Designing a helical minibinder against cyanovirin

The target was cyanovirin from Pseudomonadota: MSRFIPAGSYQKTASHINSNLYGKARRRDQSWIASGFNISSLSGGLVNYDGALQSENDSLPVTGFIPNGSYQQTTENIAVALTAYCQKRDGSWQWASLDITSYKQGDGDIANIDGELKIQK

The starting binder, 84 residues long, was: MSIEELKKEIKKKLMEAFKEDPKFFKNPKKISKFVPDKFKDPEIQQVVFLVALIIGAHYPDPSEEEFEEALDNLLDQLLKQLKQ

Backbone model:
């Protein structure tokens, strides 16, 4: 069980469920590059090392789905995507994503609706 | 297949798709069809799906060179994380 993977009925009909943090991270030369980190099993925080996001044991647990860490000071447009391989009504499968950057308890069930991840209130 | 060989294969196919349609990665339905059409291993499909999604989110109209640089960097990061 991961603190960064939300509960929901989607889990019954999905596989390869992951939570992924991404954003534009600043490099040492002051340029910015799109970077990402699979936070599904992250137990600590993140740091930005020359435009690459890396894990580090540097912060206390948080509520919500954005990990703590100094990376936040040098990373723009931070977002978290829930990704999963979801079963469609016809039995075939497709990859889907849902922006969970601001998702929290009380926002509704996350469901797989015909291969698409949706929040249902 | 080695990580370097896998990166080369993924990059080749994504660069070909970009050259054919520079906006393909901004259309979630095109990405969802492209990924299983070009790759059969679900672990690889996940990385490709995520790379396309991230580039689409942060690059509104990349040149071929900008797309390639972002692709190289994301593949280096995300393929490494598969082996964690």
């Amino acid at each position: 069980m991961s603190r960064f993977i939300p509960a929901g009925s989607y889990q019954k009909t999905a596989s390869h469920i992951n939570s992924n943090l991404y954003g534009k991270a600043r490099r040492r030369d002051q340029s910015w590059i799109a970077s990402g980190f699979n936070i599904s099993s992250l137990s600590g925080g993140l740091v930005n090392y020359d435009g690459a996001l890396q894990s580090e044991n540097d912060s206390l647990p948080v509520t919500g789905f954005i990990p703590n860490g100094s990376y936040q000071q040098t990373t723009e447009n931070i977002a978290v995507a829930l990704t999963a391989y979801c079963q469609k009504r016809d039995g075939s499968w497709q990859w889907a994503s849902l922006d969970i950057t601001s998702y929290k308890q009380g926002d509704g069930d996350i469901a797989n609706i015909d291969g698409e991840l949706k929040i249902q209130k | 297949m080695s990580i370097e060989e896998l990166k080369k294969e993924i990059k080749k196919k994504l660069m070909e798709a970009f050259k054919e349609d520079p906006k393909f990665f901004k259309n979630p339905k095109k990405i969802s069809k492209f990924v299983p059409d070009k790759f059969k291993d679900p672990e690889i499909q996940q990385v490709v799906f995520l790379v396309a999604l991230i580039i689409g989110a942060h690059y509104p109209d990349p040149s071929e060179e900008e797309f390639e640089e972002a692709l190289d960097n994301l593949l280096d990061q995300l393929l490494k994380q598969l082996k964690q």

The site was mostly β-strand surface. The binder's third helix lay across target residues Trp95, Thr83, Asn20 and Tyr22, its fourth followed the target strand from Ile33 to Asn38, and its second reached the backbone of target Trp95. All structures and outcomes here were computed, and none was tested experimentally. Each design was made from the best one so far, the incumbent, and compared with it.

The first design combined L78K and Q81M in helix 4, where Leu78 rested on target Gly36, and Gln81 touched target Phe37 and hydrogen-bonded to the backbone on either side. Grafting these onto the incumbent greatly loosened its predicted grip. Lys78 found a hydrogen bond to target Asn20, but Met81 made no lasting contact. The lost backbone bonds and the new charge were both plausible costs.

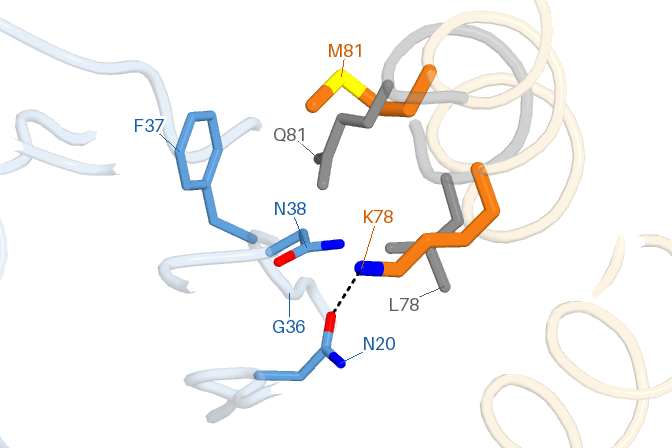
L78K and Q81M, with old side chains gray, new ones orange, and target Asn20, Gly36, Phe37 and Asn38 blue. Throughout, dashed lines are the polar contacts of just the one model drawn; the description keeps to bonds found in a majority of the models.

Next came F49M and E69K. Phe49 in helix 3 covered target Thr83, Trp95, Ala96 and Ser97, while Glu69 in helix 4 formed a salt bridge with target Arg27 and touched Ile33. Predicted binding by this variant trailed the incumbent's badly. Met49 retained only Trp95, and Lys69 had no stable partner. Giving up a broad ring and putting a positive charge near arginine could each have hurt.

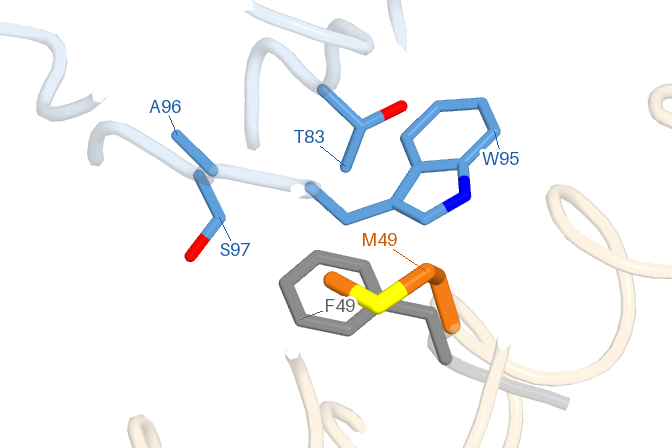
F49M beside target Thr83, Trp95, Ala96 and Ser97.

E43Q and L53A changed helix 3, where Glu43 grazed target His16 and Leu53 brushed target Tyr22, Ala81 and Ser97. For this variant, computed affinity fell sharply. Gln43 still grazed His16, and Ala53 lost touch with the target. The contacts did not explain so large a drop, though alanine may have left a cavity.

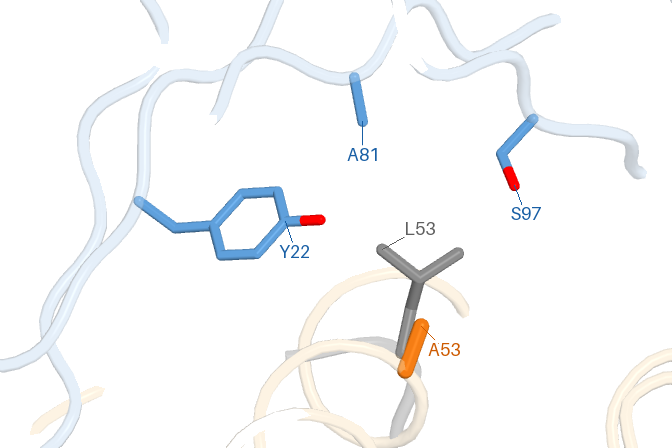
L53A beside target Tyr22, Ala81 and Ser97.

A57L and E69N altered a helix 3 contact with target Tyr22 and the binder's salt bridge to target Arg27. The pair was predicted to render the binder far less potent at binding. Leu57 still met Tyr22, but Asn69 held neither Arg27 nor Ile33, and binder Tyr59 lost its bond to the target backbone. Suspicion again fell on removing the acid, although crowding by leucine was also possible.

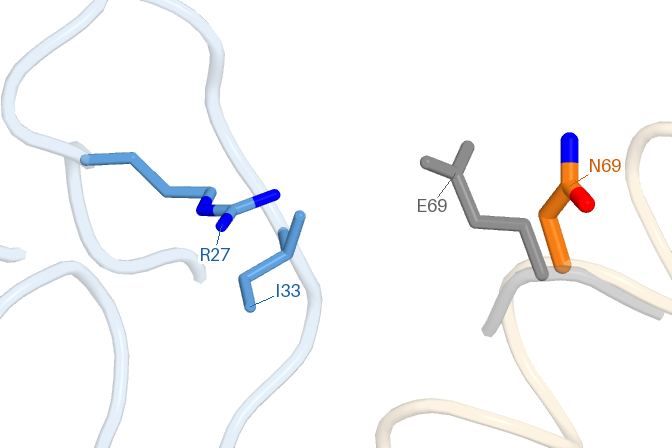
E69N beside target Arg27 and Ile33.

F49L replaced the ring lying over target Trp95 and its neighbours, and A70L enlarged a helix 4 residue that skimmed target Ile33. Together they weakened modelled binding. Leu70 settled against Ile33, while Leu49 kept target Thr83 and Trp95 but missed Ala96 and Ser97. Leucine probably could not cover the strand as a flat ring did.

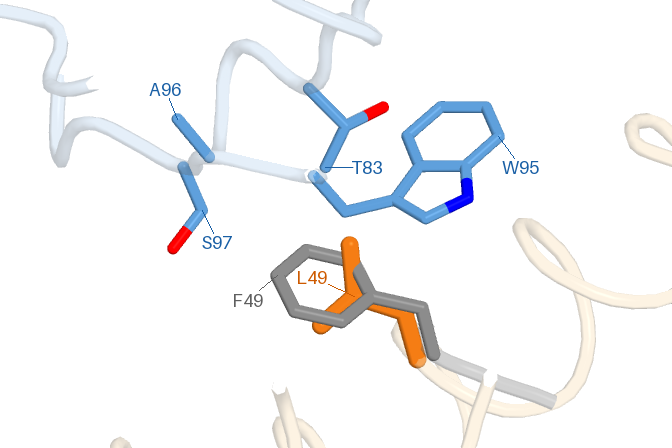
F49L beside target Thr83, Trp95, Ala96 and Ser97.

P42W and L74I followed. Pro42 in helix 3 touched target His16, and Leu74 in helix 4 sat on target Ala34 and Ser35. Adding both to the incumbent loosened its predicted hold severely. Trp42 gained target Tyr85, but Ile74 lost Ser35, and binder Glu69 lost its salt bridge. The bulky indole or the β-branched isoleucine may have shifted how the helices sat.

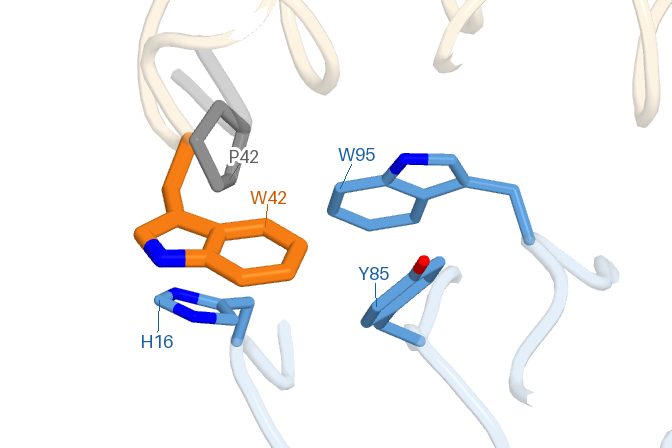
P42W beside target His16, Tyr85 and Trp95.

Q46R and F49Y both lay in helix 3. Gln46 hydrogen-bonded to target Asn18 and, like Phe49, leaned on target Trp95. Computed binding resembled that of the incumbent, which stayed. Arg46 touched Asn18 without the bond, while Tyr49 kept all the ring's contacts and added hydrogen bonds to target Ser97. An aromatic replacement seemed tolerated, though opposing effects could have cancelled.

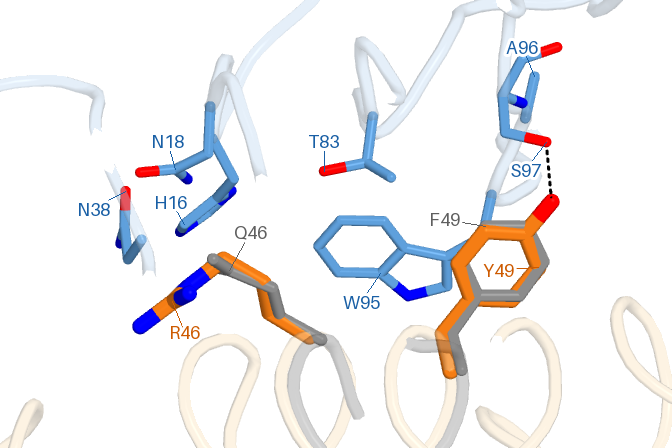
F49Y and Q46R beside target Asn18, Thr83, Trp95 and Ser97.

The next design paired V35S, at a helix 2 residue that just reached target Trp95, with P42I, at the proline on target His16. Predicted affinity rose, and this became the incumbent. Ser35 remained marginal, but Ile42 spanned target His16, Tyr85 and Trp95. Binder Pro36 and Leu53 also settled onto target Trp95 and Ser97, respectively. A medium-sized hydrophobe nestled among the rings was the likelier cause, though neither mutation was tested alone.

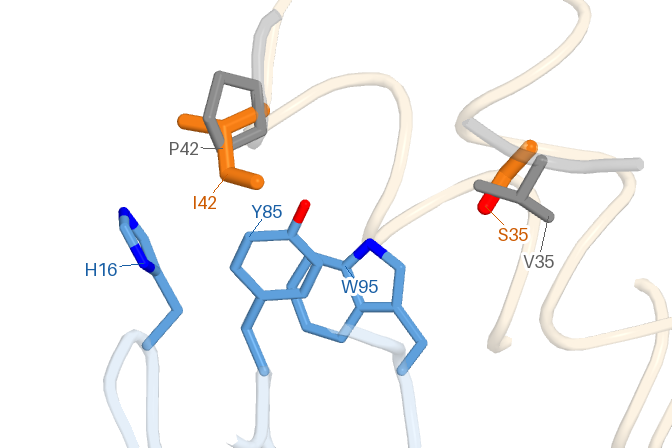
P42I and V35S beside target His16, Tyr85 and Trp95.

P36Q and L78F changed that helix 2 proline on target Trp95 and a leucine now only skimming target Gly36 and Phe37. They were predicted to make the binder more potent at binding, and both were carried forward. Gln36 hydrogen-bonded to target Tyr85 and the Trp93 backbone, Phe78 covered target Gly36 through Asn38, and binder Lys29 gained a salt bridge to target Glu116. Glycine leaves room for a ring, but any of these gains could have contributed.

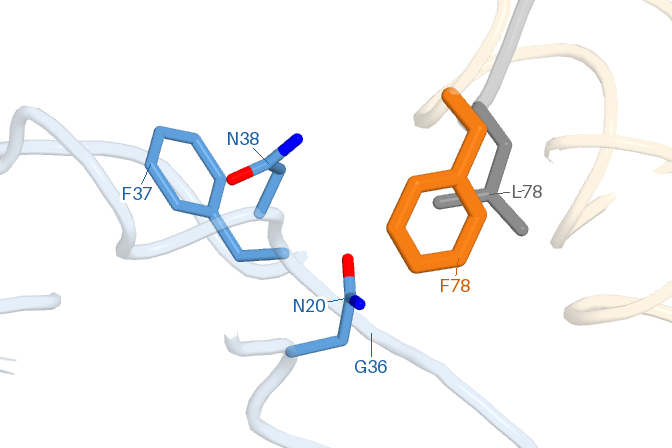
L78F beside target Asn20, Gly36, Phe37 and Asn38.

H58L came alone, at the end of helix 3, where histidine touched target Tyr22, Gly23, Lys24 and Asn77. It strengthened predicted binding and joined the incumbent. Leu58 kept the Tyr22 to Lys24 stretch and exchanged Asn77 for target Ala34. Leucine probably suited the tyrosine ring, alanine methyl and lysine stem better than polar histidine did.

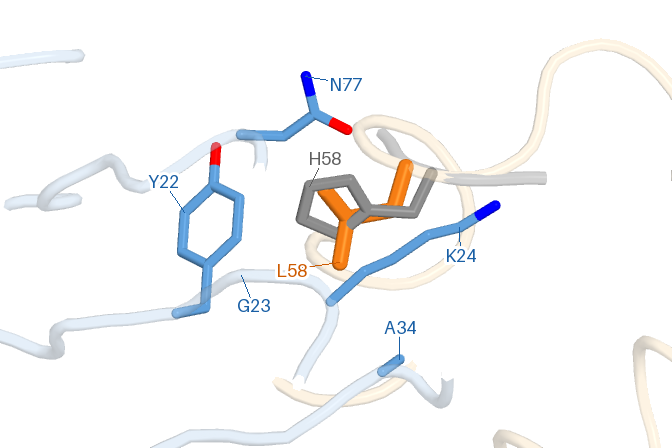
H58L beside target Tyr22, Gly23, Lys24, Ala34 and Asn77.

F49M and Q81V revisited the ring over target Trp95 and the glutamine holding target Phe37 and the Asn38 backbone. Grafting them on loosened the modelled grip. Met49 missed target Ala96 and Ser97, and Val81 made no persistent contact. This fitted a preference for a broad ring at 49 and polar reach at 81, without separating the two.

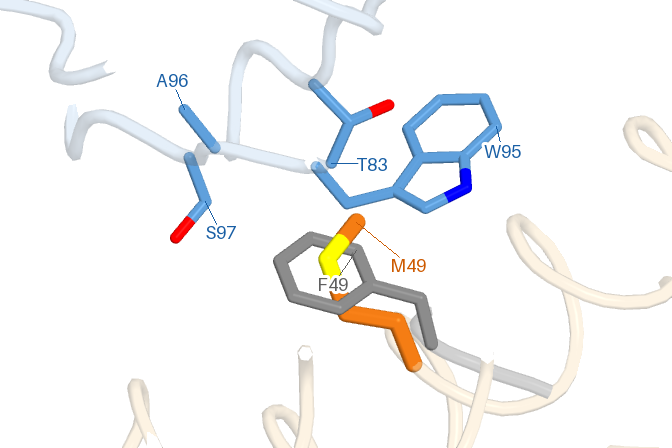
F49M beside target Thr83, Trp95, Ala96 and Ser97.

Q36M replaced the glutamine bonded to target Tyr85 and the Trp93 backbone. Predicted binding was close to the incumbent's, so glutamine stayed. Met36 lay against target Tyr85 and Trp95, suggesting that nonpolar packing could stand in for those hydrogen bonds.

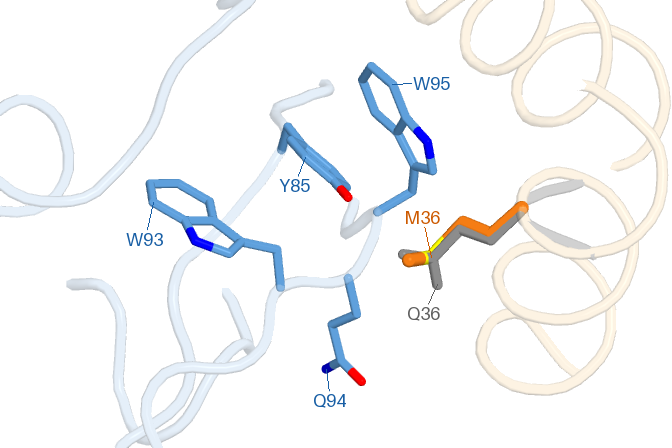
Q36M beside target Tyr85, Trp93, Gln94 and Trp95.

L74Y enlarged the leucine on target Ala34 and Ser35. For this variant, computed affinity fell. Tyr74 additionally reached target Gly36, but binder Asn73 and Gln77 lost bonds to the target backbone at Gly51 and Leu53, and binder Phe78 left target Phe37. The larger ring probably nudged helix 4 out of place.

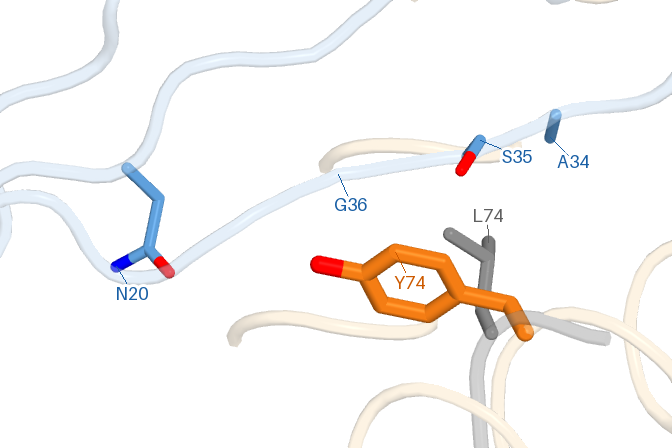
L74Y beside target Asn20, Ala34, Ser35 and Gly36.

K13E in helix 1 and I44V in helix 3 changed residues without sustained target contact. They were predicted to leave the binder about equally potent at binding and were not kept. Neither new side chain engaged the target, which likely explained why even a charge reversal mattered little.

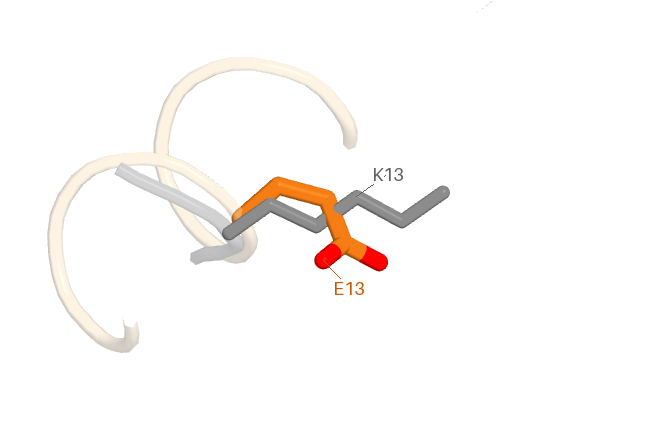
K13E, with no target residue near enough to draw.

Q46S and F78L shortened two side chains. Binder Gln46 by now bonded to target Asn18, Thr83 and the His16 backbone, while Phe78 covered target Gly36 through Asn38. The pair left modelled binding essentially unchanged, and the incumbent stood. Ser46 kept only target Trp95, and Leu78 only target Phe37. The lost contacts were apparently dispensable, or offset by new packing from binder Gln36 and Gln81.

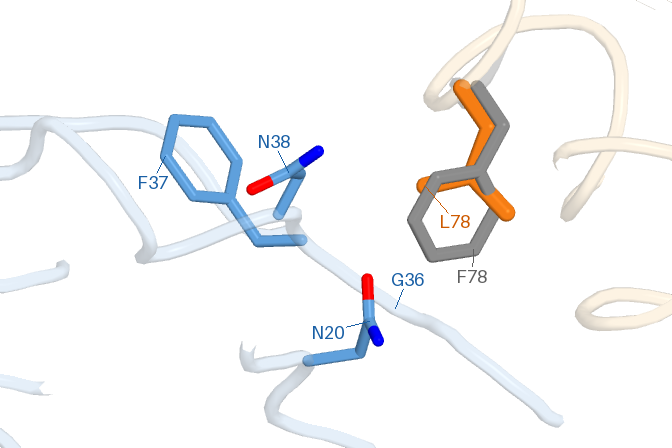
F78L beside target Asn20, Gly36, Phe37 and Asn38.

Q77L replaced a helix 4 glutamine that touched target Ser35 and Ala52 and bonded to Ser35 and the target backbone at Gly36 and Leu53. Grafting it on left the predicted grip about the same, and it was not adopted. Leu77 kept the packing without the bonds, which perhaps had only repaid the cost of stripping water from the amide.

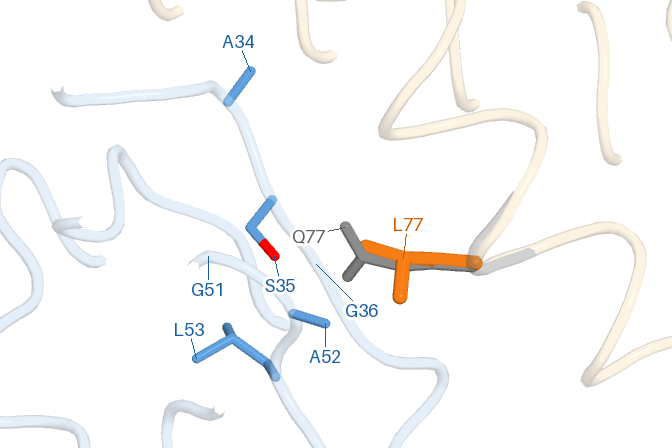
Q77L beside target Ser35, Gly36, Ala52 and Leu53.

F78M exchanged the ring over target Gly36, Phe37 and Asn38 for a flexible chain. Computed binding resembled the incumbent's, so phenylalanine remained. Met78 touched only Gly36, while binder Gln81 regained a bond to that residue's backbone. The ring therefore appeared optional.

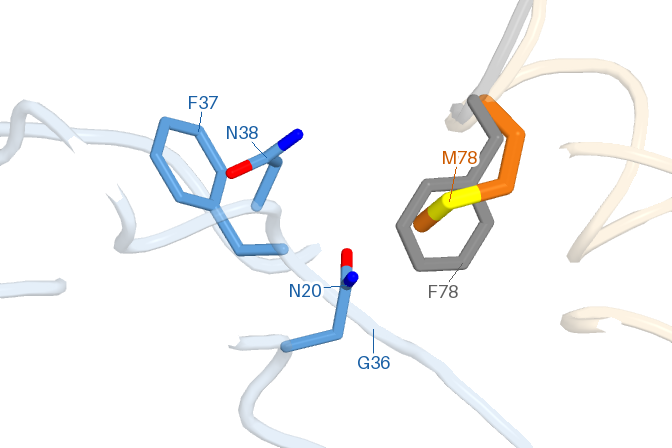
F78M beside target Asn20, Gly36, Phe37 and Asn38.

The best design carried V35S, P36Q, P42I, H58L and L78F, and was predicted to bind far better than the start, with a confidently modelled interface. Its sequence was: MSIEELKKEIKKKLMEAFKEDPKFFKNPKKISKFSQDKFKDIEIQQVVFLVALIIGALYPDPSEEEFEEALDNLLDQFLKQLKQ

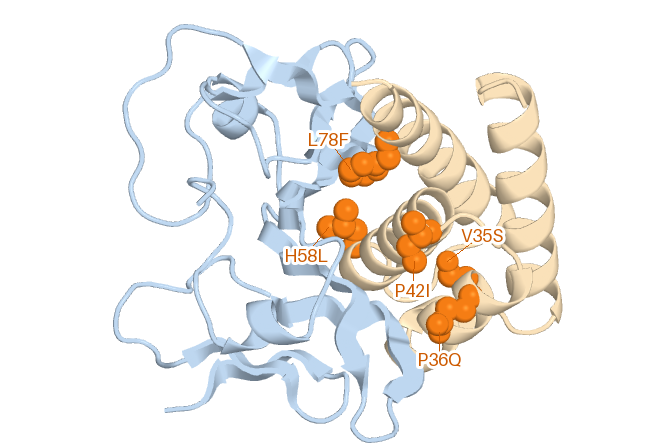
The final complex, with the target pale blue, the binder pale orange and the mutated side chains as orange spheres.

Overall, the predictions favored close packing around the target's aromatic residues. Near target Trp95 and Tyr85, that meant an aromatic ring at binder position 49, isoleucine at 42, and glutamine or methionine at 36. Near target Tyr22, it meant leucine at binder position 58, the only gain traced to a single mutation, and probably leucine at 53. Along helix 4, they favored glutamate at 69 facing target Arg27, leucine at 74, and glutamine at 81 to reach the target backbone.

The predictions argued against tyrosine at binder position 74 and, less certainly because the mutations came in pairs, against aliphatic residues at 49, loss of the acid at 69, tryptophan at 42, isoleucine at 74, lysine at 78 and nonpolar residues at 81. Positions 46 and 77 tolerated losing their hydrogen bonds, and 78 accepted several hydrophobic side chains, so a good fit seemed to matter more than simply adding contacts.